# Redesigning a nanobody against a bacterial PIN family toxin

The target is a bacterial protein, the putative toxin-antitoxin system toxin component of the PIN family: MKVKILQIIIDTNVLISALRSQFGTSFRLLSLIGDSRFQTNLSVALVLEYEDVSKRPALNLQLTHQEIDDVLDFLCQTASLREIFYLWRPTLRDPKDDFVLELAVESNCDYIVTFNTKDFAEAEKFGIKAIKPNELLQIIGEIK

The starting binder is a nanobody, numbered sequentially rather than by an antibody scheme: EVQLVESGGGLVQAGGSLRLSCVASGIQIEDSRLAWYRQPPGNERDWVATIGRYRTNYADSVKGRFTVSRDNAKNTLYLQMNSLEPEDTATYYCWDISNGIWGQGTLVTVSS

Folding the sequences together gives this model.
Amino acid sequence: MKVKILQIIIDTNVLISALRSQFGTSFRLLSLIGDSRFQTNLSVALVLEYEDVSKRPALNLQLTHQEIDDVLDFLCQTASLREIFYLWRPTLRDPKDDFVLELAVESNCDYIVTFNTKDFAEAEKFGIKAIKPNELLQIIGEIK
Amino acid sequence: EVQLVESGGGLVQAGGSLRLSCVASGIQIEDSRLAWYRQPPGNERDWVATIGRYRTNYADSVKGRFTVSRDNAKNTLYLQMNSLEPEDTATYYCWDISNGIWGQGTLVTVSS
């Protein structure tokens, strides 16, 4: 029986939560990146959103731009990077949610890890489920 | 190359049952995300059901009447349709979500 590695996408709000606090499940998930139980997936569009959002002064993160760049470099080095060709799919219309869902379909992902699970209800039509960070940690057996 | 071939369509009376098959080549169906869609005459394609590695999901209009399954040994996806209604009349397509590949479709006609 082959052990299957969970394919996931980390939505930007989970990254921001991890950068804001080391005491939550988002931080714990990011600290586990590289673990053989799951594989992260990124696209250029998602990396650009990570950079744009994480560097917004209004978020008041206690990190320099260099420290943010170091985190982004780590995320890119550990992820499977995906090129996305736009597909002929009438269900992919909202640009903000569309590029995350397009990445999930292209990556053959099992989960989108996000706090905004309702925004991705349509993902189930593609066999993908949106879950919160604590739910992923439960699935991989890291927490009870 | 990925190919999907549907079969099993036909004419059936309301209240009847029919099983559609989608035979896949070029992929392993046990590792794939596959869906059934249908296109009623003169209308857009509507989502029917999706089978993933861990979950199967159905459109509300077919829940309790339709069941998706797969036979990994035959590399075949099935759609079991029970309690058919005239509104179920459509061309049914299987779809390989990851590769963007559609089958040719099989026509189901439900007479009243």

All structures and changes in binding described here are computed predictions, not measurements.

Design 1. The replacements R53Y and Y54W put new aromatic rings side by side in the binder's CDR2 loop. The starting nanobody cannot be placed reliably on the target, so the old residues have no known partners. With this pair on the binder, predicted binding is down against the running best, here the starting sequence. The variant's placement is also uncertain, and no contacts explain the decline.

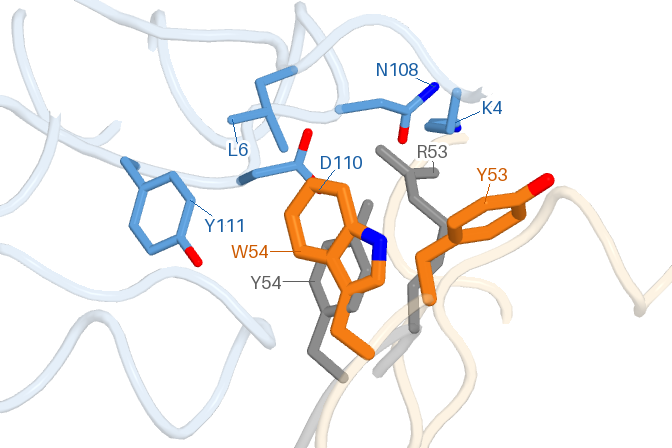
R53Y and Y54W, with old side chains in gray, new ones in orange, and target K4, L6, N108, D110 and Y111 in blue. Throughout, dashed lines are the polar contacts of just the one model drawn; only those that persist from model to model count as bonds in the text.

Design 2. R33W exchanges a positive charge in CDR1 for a large ring, while S98L makes CDR3 more hydrophobic. Neither old residue has dependable contacts. With these replacements, the binder's modelled hold on the target loosens. The complex remains too uncertain to suggest a cause, and both are dropped.

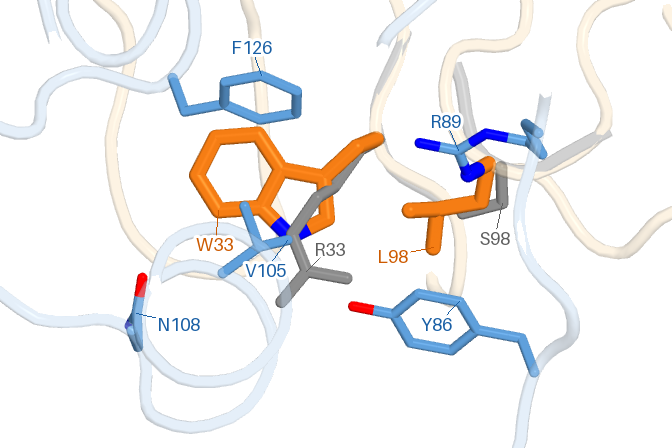
R33W and S98L near target Y86, R89, V105, N108 and F126, with the old binder laid onto the new pose.

Design 3. T50W puts tryptophan in place of a small, polar CDR2 residue whose partners are likewise unknown. Predicted affinity decreases relative to the running best. No trustworthy arrangement emerges to show why, and threonine stays.

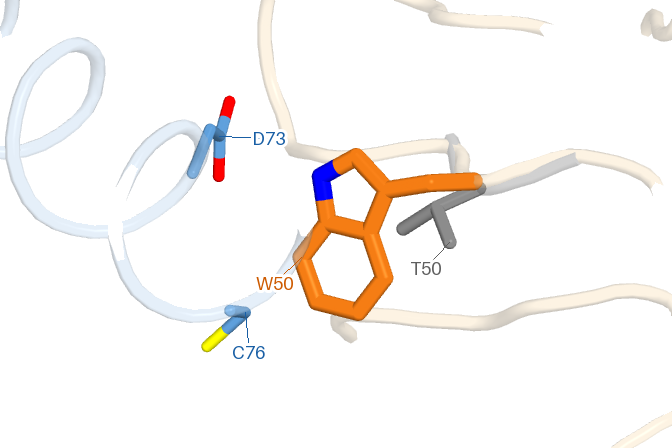
T50W near target D73 and C76, with the old binder superimposed on the new pose.

Design 4. I97Y trades a branched CDR3 side chain, again without assignable contacts, for an aromatic one. In the prediction, this appears to compromise binding. How the proteins meet is still unresolved, so the loss goes unexplained and the starting sequence remains the running best.

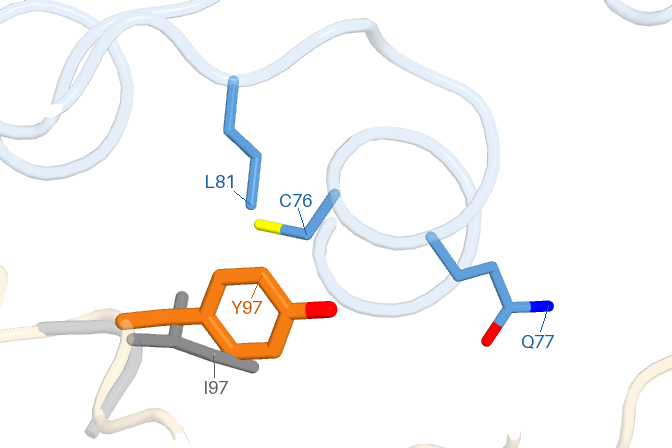
I97Y near target C76, Q77 and L81, with the old binder overlaid on the new pose.

Design 5. G100R adds a long, positive side chain to CDR3, where glycine has no established partner. For this variant, the computed strength of binding grows, and it becomes the running best. The binder now takes a credible position, with its R100 lying against target W88 and forming a salt bridge to target E106. Arginine pairs well with both rings and acids, and its reach probably supplies an anchor that glycine cannot.

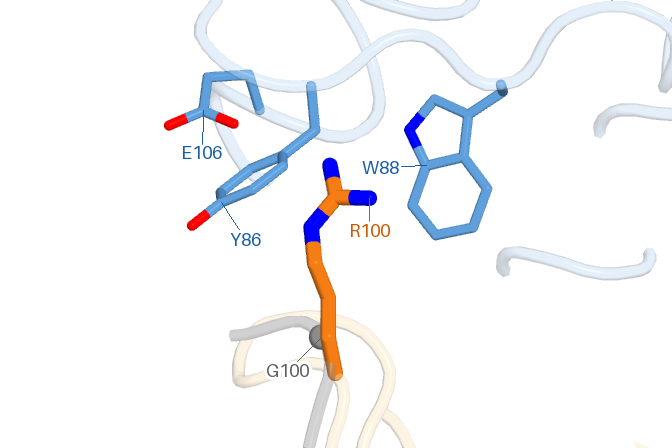
G100R with target Y86, W88 and E106.

Design 6. R33K and N57S shorten side chains in CDR1 and CDR2. Binder R33 forms a salt bridge with target D110, rests against N108, and hydrogen-bonds to the backbone of N108, C109 and G127; binder N57 touches target E124. Predicted binding goes up, and both replacements are carried forward. K33 gives up the salt bridge but hydrogen-bonds to target N108 and the backbone of C109, F126 and G127, while nestling against N108 and G127. Binder S57 still touches E124. Lysine's compact charged tip may suit this cluster of backbone carbonyls, although its effect cannot be separated from the serine's.

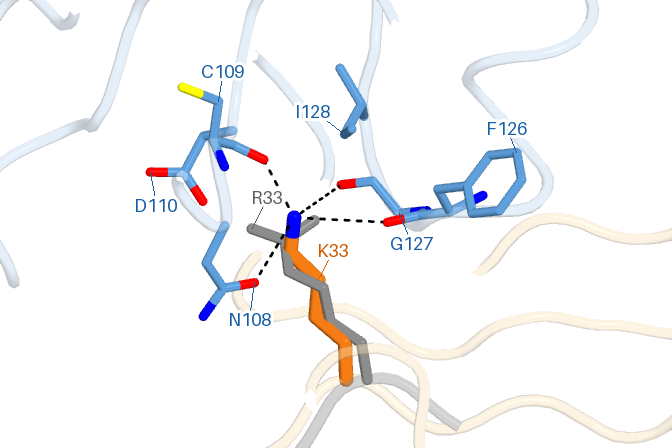
R33K with target N108, C109, D110, F126, G127 and I128.

Design 7. K33L and T50W make two binder positions more hydrophobic. K33 holds the hydrogen bonds just described, while T50 leans on target K125 and hydrogen-bonds to its backbone. With this pair on the binder, predicted binding is far down against the running best. The variant no longer has a reliable placement. Leucine cannot donate lysine's hydrogen bonds, and tryptophan may crowd K125, so either could be responsible. Neither is kept.

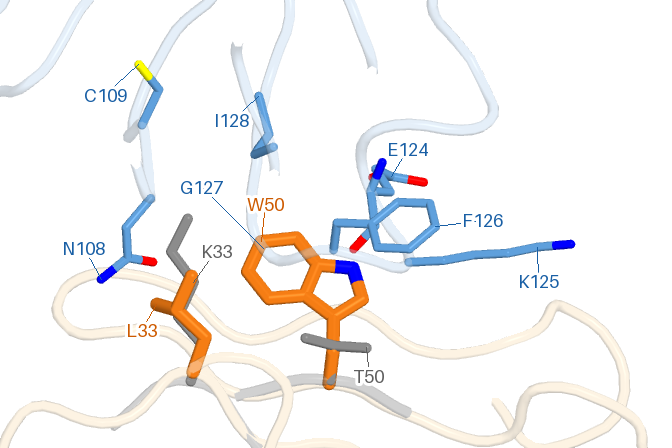
K33L and T50W near target N108, C109 and E124 through I128, with the variant laid onto the earlier design's pose.

Design 8. S57R puts a positive charge where the binder's serine touches the acidic target residue E124. With this replacement, the modelled hold on the target loosens sharply, and serine stays. The complex becomes too uncertain for contacts to be read. One possibility is that arginine is too large for the site, since an opposite charge nearby helps only if the side chain fits.

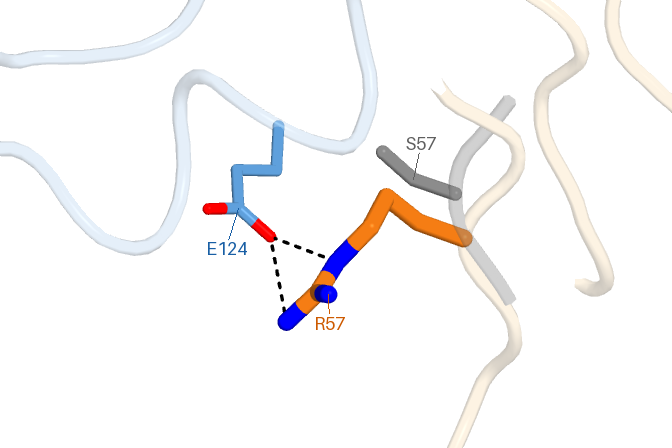
S57R beside target E124.

Design 9. R55H and S57P both alter CDR2. Binder R55 lies against target Y111 and K129 and hydrogen-bonds to Y111 and the backbone of D110 and G127; binder S57 touches target E124. Predicted affinity is roughly maintained, and the running best stays as it is. H55 lacks those hydrogen bonds and instead rests along target G127, I128 and K129, while P57 keeps contact with E124. This suggests that a ring can stand in for arginine and that compact proline is tolerated, though opposing effects could also cancel.

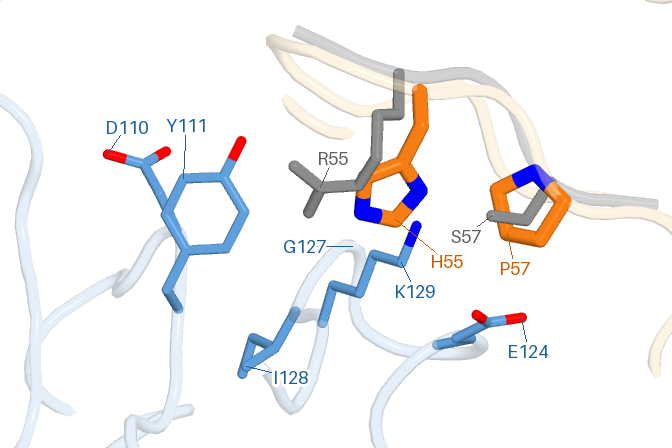
R55H and S57P with target D110, Y111, E124, G127, I128 and K129.

Design 10. Y54K replaces a binder ring that sits against target L6 and D110, and S57N restores asparagine beside target E124. By the calculation, the pair appears to compromise binding, so it is set aside. K54 only grazes L6 and D110, while N57 still meets E124. Nearby, binder R53 gains a hydrogen bond to target N108, and binder R55 no longer lies against target Y111. Losing tyrosine's broad surface is a plausible cause, but the asparagine may contribute too.

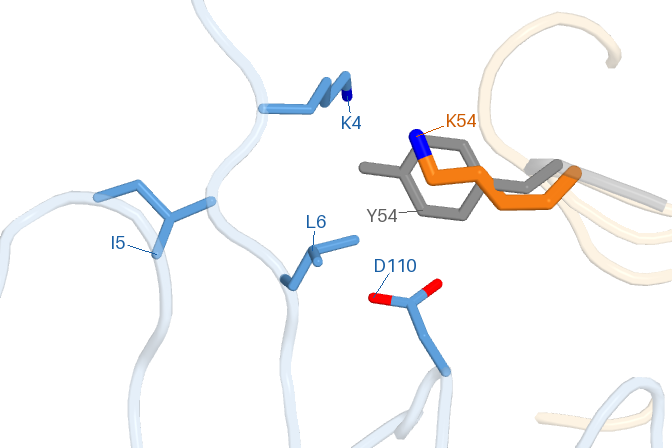
Y54K with target K4, I5, L6 and D110.

Design 11. R53H and R55F replace both CDR2 arginines with rings. Binder R53 forms a salt bridge with target D110 and hydrogen-bonds to the N108 backbone; binder R55 engages target D110, Y111, G127 and K129 as before. For this variant, the predicted strength of binding grows, making it the running best. H53 hydrogen-bonds to D110, and F55 spreads across target Y111, G127, I128 and K129. Binder Y54 also gains contact with target K4, and binder S57 a hydrogen bond to target E124. The loop seems to seat more closely, perhaps because rings are less flexible and cheaper to bury than arginines. The credit belongs to the pair.

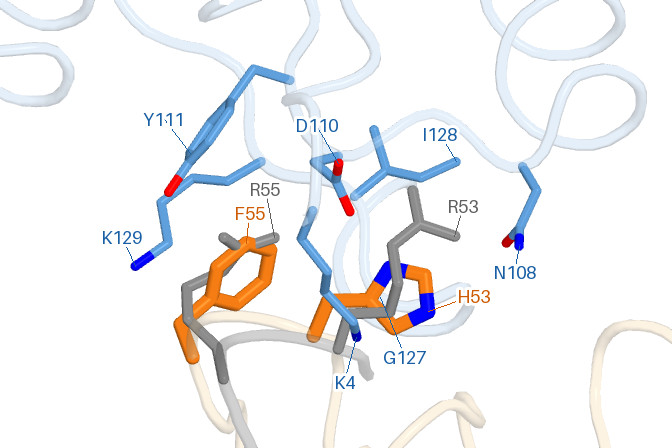
R53H and R55F with target K4, N108, D110, Y111, G127, I128 and K129.

Design 12. H53Y and S57H enlarge two binder residues, the first hydrogen-bonded to target D110 and the second touching and hydrogen-bonded to target E124. Computed binding goes down steeply, and neither is kept. Y53 loses the D110 bond, instead touching target K4 and hydrogen-bonding to N108, while binder Y54 loses its own K4 contact. H57 preserves both interactions with E124. The contacts point toward disruption around position 53, but extra bulk at 57 is also suspect, given S57R.

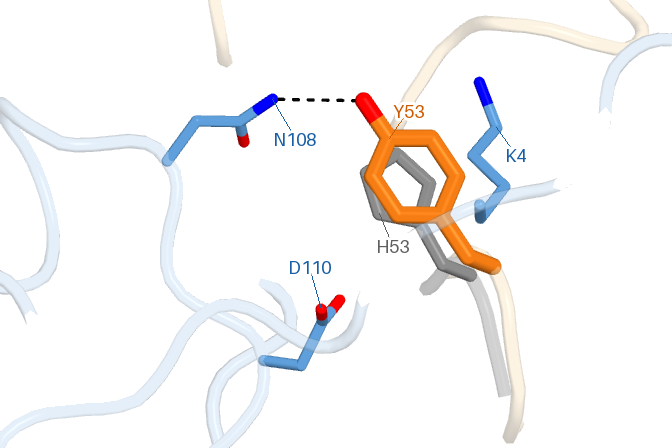
H53Y with target K4, N108 and D110.

Design 13. K33F puts a nonpolar ring in place of the binder lysine, which now rests against target N108 and G127 and hydrogen-bonds to N108 and the backbone of C109 and G127. With K33F on the binder, predicted binding is far down against the running best. No dependable complex remains. Because this replacement comes alone, it isolates the importance of position 33, where the target probably needs a hydrogen-bond donor. Lysine stays.

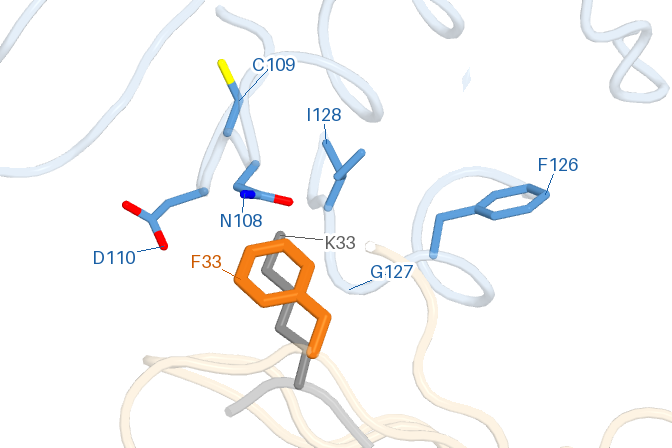
K33F with target N108, C109, D110, F126, G127 and I128.

Design 14. K33D reverses the charge of that same hydrogen-bonding lysine, and I97L reshapes a binder side chain that touches target F126. With both, the predicted hold on the target loosens greatly, and the pair is discarded. The binder again cannot be placed with confidence. Aspartate is the likelier cause: it is short, cannot donate to backbone carbonyls, and may be repelled by target D110. This design alone does not separate the two replacements.

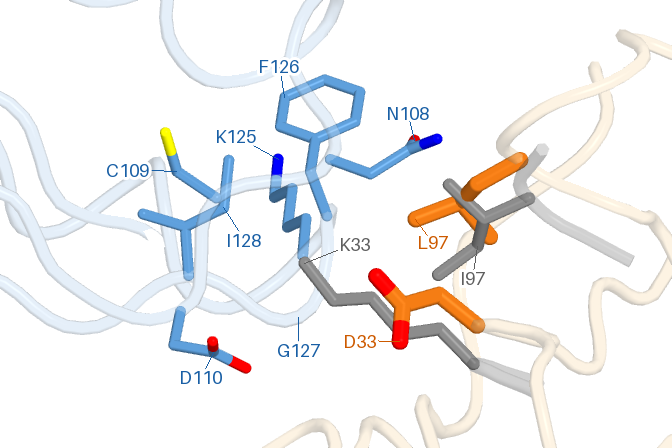
K33D and I97L with target N108, C109, D110 and K125 through I128.

Design 15. R100W replaces the CDR3 arginine, which still lies against target W88 but no longer shows its salt bridge to E106. Modelled affinity is about maintained relative to the running best, which keeps arginine. W100 settles against target R89 and L92 instead. A positive charge therefore seems dispensable here, and either large side chain can apparently find useful surface.

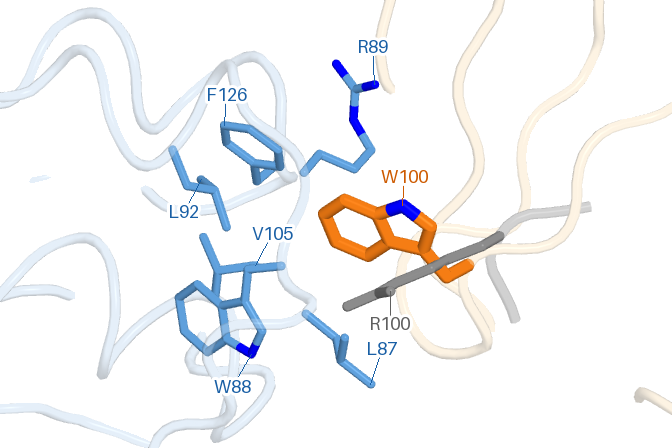
R100W with target L87, W88, R89, L92, V105 and F126.

Design 16. I97L now comes alone, moving the branch point of the binder side chain that touches target F126. In the prediction it appears to be neutral, and isoleucine stays. L97 still meets F126, although binder W95 loses its contact with that ring. The position seems to accept either aliphatic shape, which points to K33D as the main source of the loss in design 14.

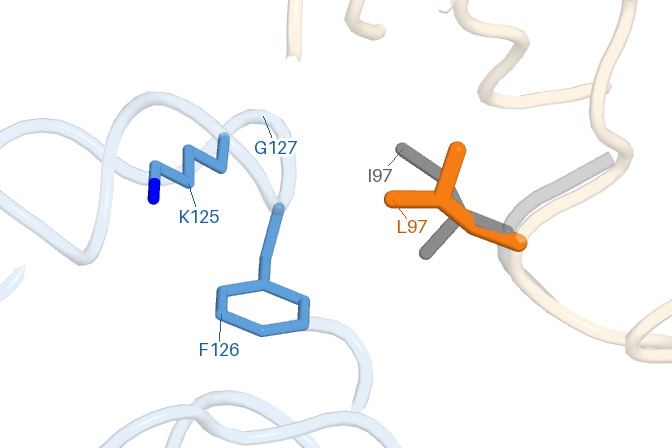
I97L with target K125, F126 and G127.

The best overall is design 11, which carries R33K, R53H, R55F, N57S and G100R and is predicted to bind far better than the start: EVQLVESGGGLVQAGGSLRLSCVASGIQIEDSKLAWYRQPPGNERDWVATIGHYFTSYADSVKGRFTVSRDNAKNTLYLQMNSLEPEDTATYYCWDISNRIWGQGTLVTVSS

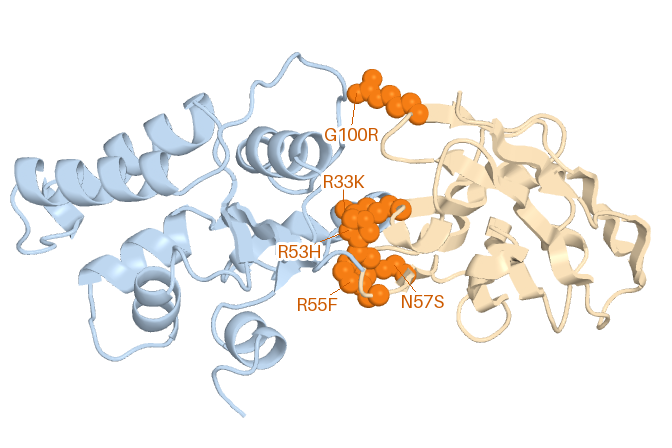
The whole final complex, with the target in pale blue, the binder in pale orange, and side chains that differ from the start as orange spheres.

The final interface is modelled with moderate confidence, so its lessons are provisional. Most clearly, the predictions favor lysine at binder position 33, donating hydrogen bonds to target N108 and the backbone of C109 and G127. Every design with a hydrophobic or acidic residue there fares worse.

In the binder's CDR2, they favor a row of rings: H53 hydrogen-bonding to target D110, Y54 covering target K4, L6 and D110, and F55 lying across target Y111 and G127 through K129. These preferences all come from paired replacements. Small polar residues suit the adjoining target helix, with binder T50 at K125 and binder S57 at E124, while the binder's framework residue W47 also touches K125.

In CDR3, they favor isoleucine or leucine at position 97 against target F126, and a large side chain at 100, arginine or tryptophan, reaching the target around W88. Beyond protecting K33, the predictions argue against tryptophan at binder position 50, tyrosine at 97 and bulky residues at 57, and more tentatively against tyrosine at 53 and lysine or tryptophan at 54.